Mutating a minibinder against a ketosteroid isomerase-like enzyme

The target is a ketosteroid isomerase-like enzyme from Alphaproteobacteria, or possibly one domain of it: MRLIRRAALAALLALTGSCSAAPSATEAIERLAHDTYVAAINSNDADTLLADLTDDVVYQAPGAPEVVGKAAVGEWVRSYLATYRTKWEKTSLGFTVAGDWAFERYTYKVADTDKVTGTVITDVGKGINVFRKGKDGKWRVALDGWSSDRPVS

The starting design is a helical minibinder of 89 residues: DELDRLFALYAADVDPELARAARRFIRRLRREGLSLREAAERFKRFLRDYADSSDDDIRRVFSFFRNAFGPNREMIRQQAAIIPEVKRR

Binder helix 5 lays I76, R77, Q79 and A80 across a surface that includes target P62, W76, Y80 and Y84. Binder Y10 and R66 engage target D114, while binder R73, in a loop, forms a salt bridge with target D123 but sits near the like charge of target R150. All structures and outcomes here come from computational prediction, not measurement. In mutation names, the residue is always the binder's.

1. Predicted binding after P71A/R77Y/A80P improves greatly. Binder Y77 keeps the arginine's packing on target A61 and P62, adds W76, Y80 and W146, and hydrogen-bonds to W146. Binder P80 rests on target W76 and Y80 as alanine did, while binder A71 largely withdraws. A tyrosine ring plausibly suits this aromatic patch, though no mutation is tested alone. This variant becomes the running best.

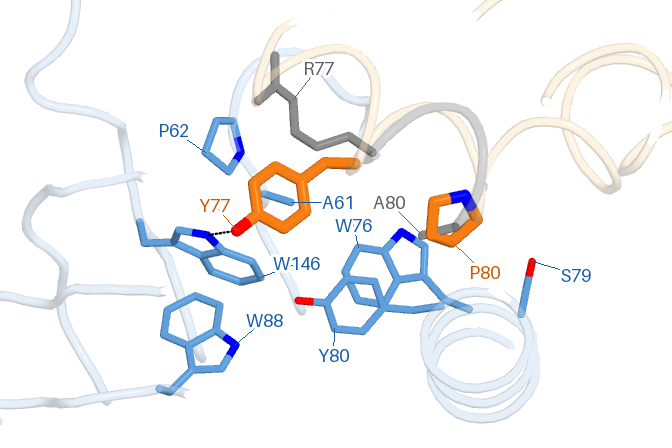
R77Y and A80P near target P62, W76, Y80 and W146, with old side chains gray, new ones orange and target residues blue. These views use one predicted model apiece and draw its polar contacts as dashes; some don't hold up in repeat predictions, and the text doesn't count them.

2. With the running best as the baseline, L36Y/Y77V sharply lowers predicted affinity, and no reliable pose emerges. Binder L36 had no lasting target contact, whereas valine at 77 lacks the tyrosine's reach and hydroxyl. That loss is the likelier cause. Neither mutation is kept.

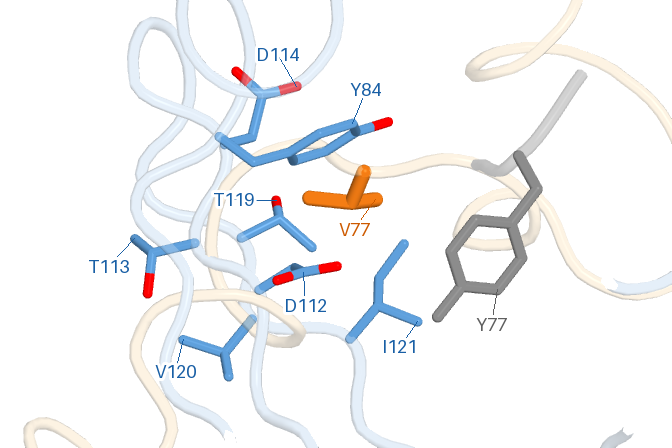
Y77V, overlaid on the earlier pose, with target Y84, D112 and I121.

3. Y10W/R73W/P80I is expected to impair binding severely. The model cannot place this variant with confidence. Tryptophan removes the hydroxyl that binder Y10 offered target D114, and a bulky ring replaces binder R73 beside target D123. Isoleucine also puts a branched chain against target W76 and Y80. Any of these could be responsible, and all are dropped.

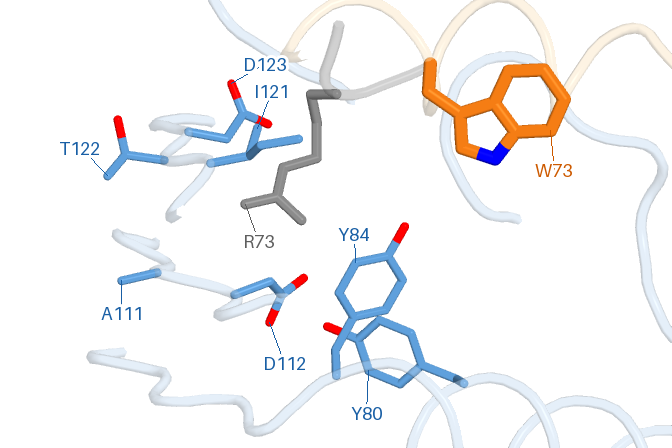
R73W, overlaid on the earlier pose, with target D112, I121 and D123.

4. Per the model, binding after Y10N/P80F moves far below the running best. Binder N10 only grazes target V116, losing the hydrogen bond to D114 and the packing on T117. Binder F80 keeps target W76 but loses Y80, so a larger side chain need not make more contact. The variant is discarded.

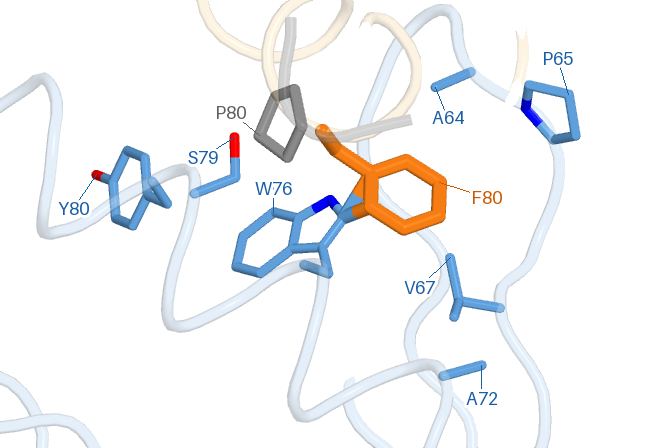
P80F with target W76, S79 and Y80.

5. The binder receives N67H/I76A/Y77I, and the predicted outcome is a steep decline, with no dependable pose. Binder N67 was peripheral, but binder I76 covered target Y80, Y84 and I121. Shortening it while removing the neighboring tyrosine ring probably strips the center of the interface. The running best stands.

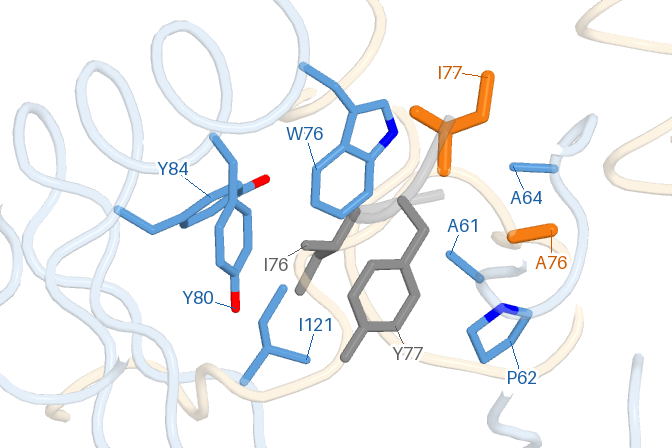
Y77I and I76A, overlaid on the earlier pose, with target P62, W76, Y80 and Y84.

6. Upon L36Y/P80S, the complex is predicted to form much less readily. Binder position 36 stays off the interface, while binder S80 retains target W76 and loses Y80. A polar hydroxyl may suit these rings poorly, although L36Y could also disturb the binder's fold. Both are set aside.

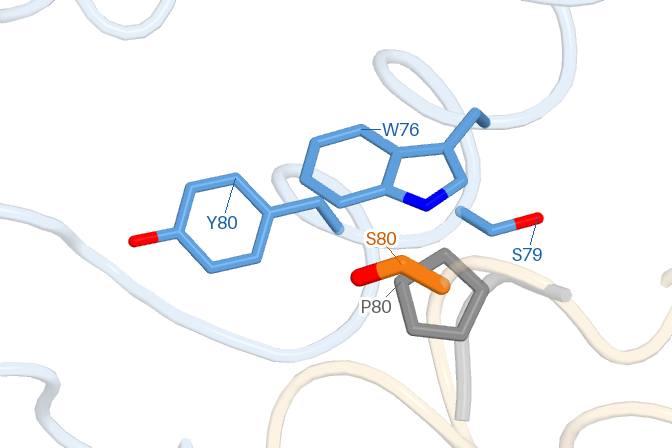
P80S with target W76, S79 and Y80.

7. Modelled binding after R73P/P84L improves. Binder R73 had packed only on target D123, whereas proline also meets I121 and R150. It may help by stiffening the loop and removing a positive charge near target R150. Binder L84 just brushes target E66, and binder A71 and E85 gain packing on target I121 and P65, respectively. Both mutations enter the running best.

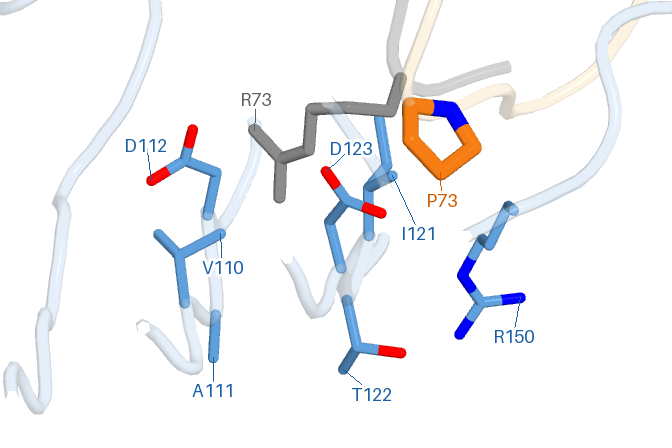
R73P with target I121, D123 and R150.

8. Against that baseline, L9M/L84N lowers predicted affinity substantially and leaves the pose uncertain. Binder L9 packed on target V116, and binder L84 made only a glancing contact. Asparagine favors helices less than leucine does, but these modest contacts do not explain so large a loss. Both leucines stay.

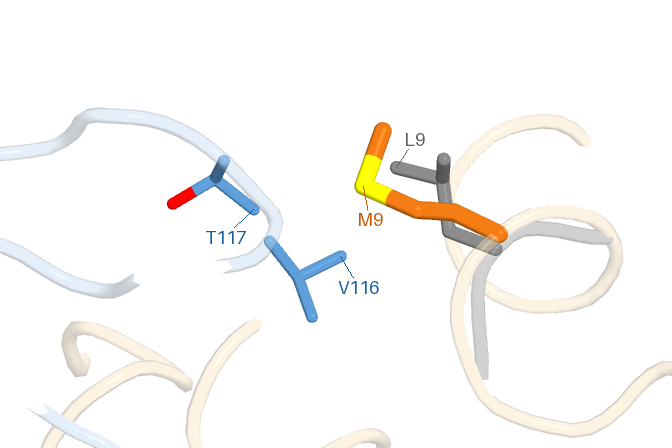
L9M, overlaid on the earlier pose, with target V116 and T117.

9. F25T/L36P/Q78A is predicted to impair binding heavily. Alanine at binder 78 gives up a hydrogen bond to the backbone of target G63, and binder P73 loses target I121 and R150, despite some gains elsewhere. Binder positions 25 and 36 remain off the interface, but shrinking one and putting a mid-helix proline at the other could weaken the fold. None is retained.

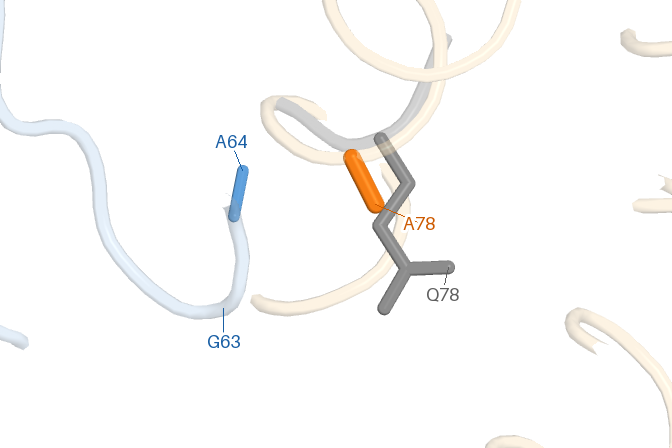
Q78A with target G63 and A64.

10. Per the model, binding after N72L/Y77W/P80G falls steeply, and no convincing pose is found. Binder N72 hardly met the target. Tryptophan at binder 77 is still aromatic, but it is larger and lacks the hydroxyl, while glycine at 80 has no side chain to rest on target W76, S79 and Y80. The running best is unchanged.

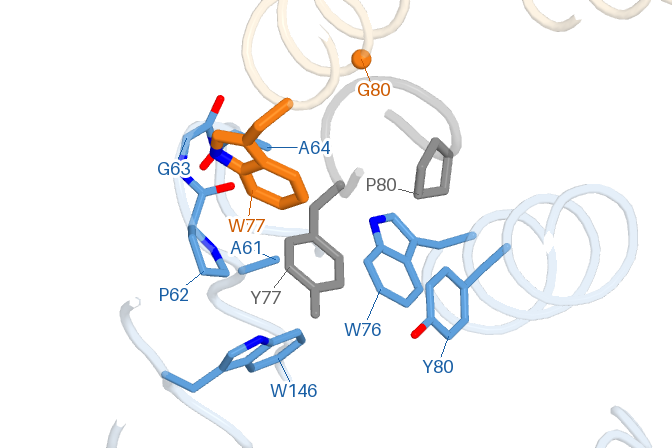
Y77W and P80G, overlaid on the earlier pose, with target P62, W76, Y80 and W146.

11. The next change is A40L/I76Q/A81T, and the computed outcome for binding is an improvement. Binder I76 packed on target Y84 and I121. Glutamine keeps I121, hydrogen-bonds to target D112 and R150, and bonds to target Y84 through its backbone. An amide can both donate and accept, which plausibly suits these opposite charges. Binder T81 turns light contacts into packing on target A64 and a hydrogen bond to target W76, while binder L40 stays off the interface. All three are carried forward.

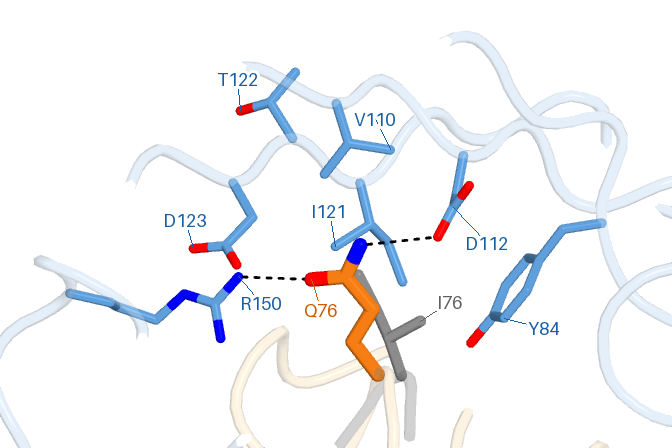
I76Q with target Y84, D112, I121 and R150.

12. Upon A71D/P80Y/L84Y, the modelled complex forms far less readily and has no trustworthy pose. In the running best, binder L84 now nestles against target V67, A72, E75 and W76, and binder P80 against target W76, S79 and Y80. Two tyrosines may crowd these spots, while aspartate adds charge near target I121. The variant is rejected.

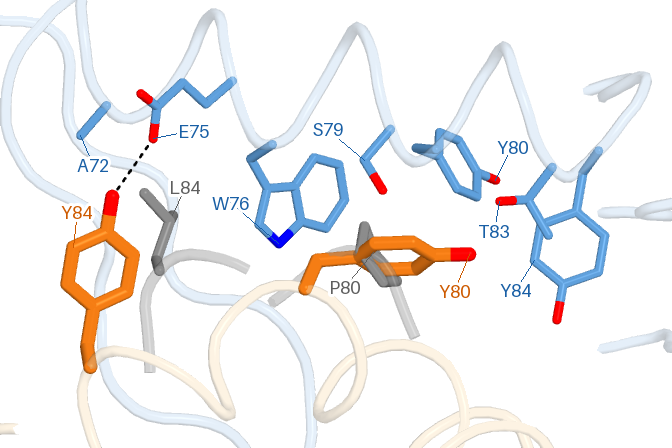
P80Y and L84Y with target A72, E75, W76 and Y80.

13. Predicted binding after A8R/F25T/D55F deteriorates markedly, with the pose unresolved. Binder D55 lay near target E75, so removing its charge might have eased repulsion. Binder A8 and F25 had no persistent target contacts. The contacts leave this result unexplained, and nothing is kept.

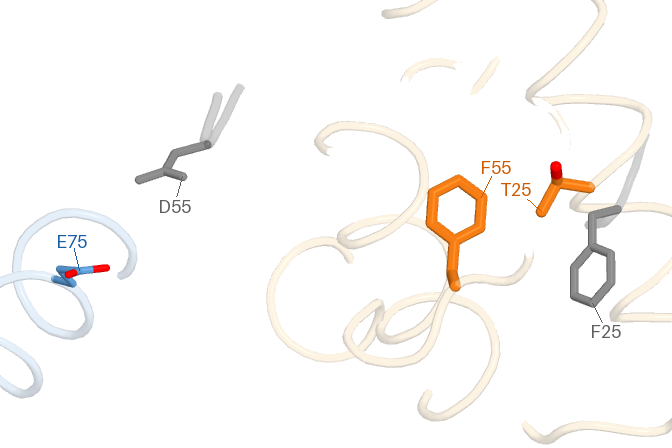
D55F and F25T, overlaid on the earlier pose, with target E75.

14. Relative to the running best, D55F/D56E greatly lowers expected affinity, again without a reliable pose. Binder D56 sat off the interface, and glutamate preserves its charge, so suspicion falls on D55F. The aspartates might stabilize the start of binder helix 4, but that is conjecture. Both remain.

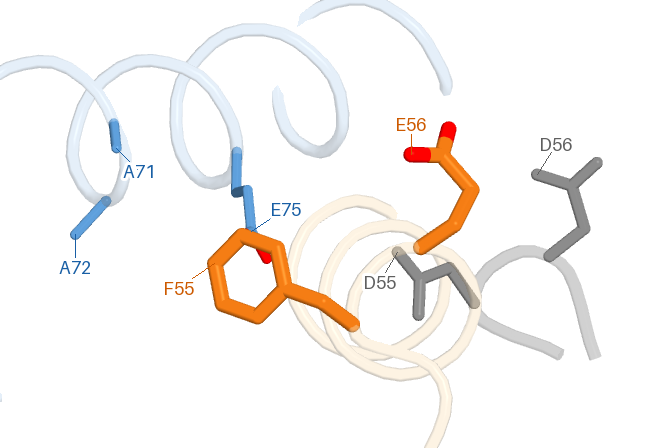
D55F and D56E, overlaid on the earlier pose, with target A72 and E75.

15. R37Y/R59Y/P80E is expected to impair binding badly, and the model settles on no pose. Binder R37 was off the interface, but binder R59 packed on target S79 and A82. Glutamate at binder 80 would press a charge against target W76 and Y80, which is probably costly. These mutations are not adopted.

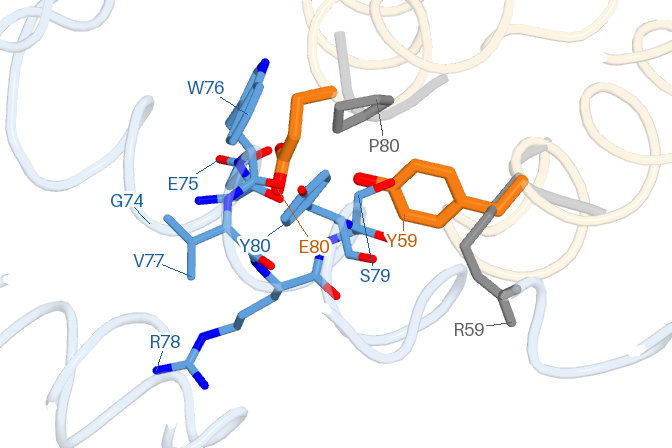
P80E and R59Y, overlaid on the earlier pose, with target E75, W76, S79 and Y80.

The overall best is variant 11, which carries A40L/P71A/R73P/I76Q/R77Y/A80P/A81T/P84L. It has a confidently modelled interface and is predicted to bind far better than the start: DELDRLFALYAADVDPELARAARRFIRRLRREGLSLREALERFKRFLRDYADSSDDDIRRVFSFFRNAFGANPEMQYQQPTIILEVKRR

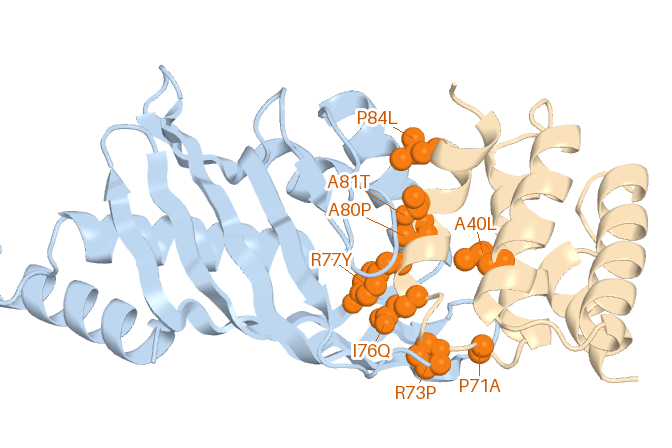
The final complex, with the target pale blue, the binder pale orange and side chains that differ from the start as orange spheres.

The predictions favor an interface centered on binder helix 5, though every variant combines mutations, so individual preferences are inferences. Binder 77 favors tyrosine, which in the final design packs on target A61, P62 and W146 and hydrogen-bonds to D123. Binder 80 favors compact, nonpolar proline against target W76 and Y80, and binder 76 favors an amide between target D112 and R150. Around these, the model prefers proline at binder 73, glutamine at 78 for the target G63 backbone, threonine at 81 for target W76, and leucine at 84 against target V67 and A72. Binder Y10 and R66 supply a second anchor at target D114.

The predictions argue against replacing binder Y77 or Y10, and against bulky, polar or glycine residues at binder 80. They also advise caution at binder L36, F25 and D55, since every variant altering them fares poorly even though they offer the target no evident favorable contact.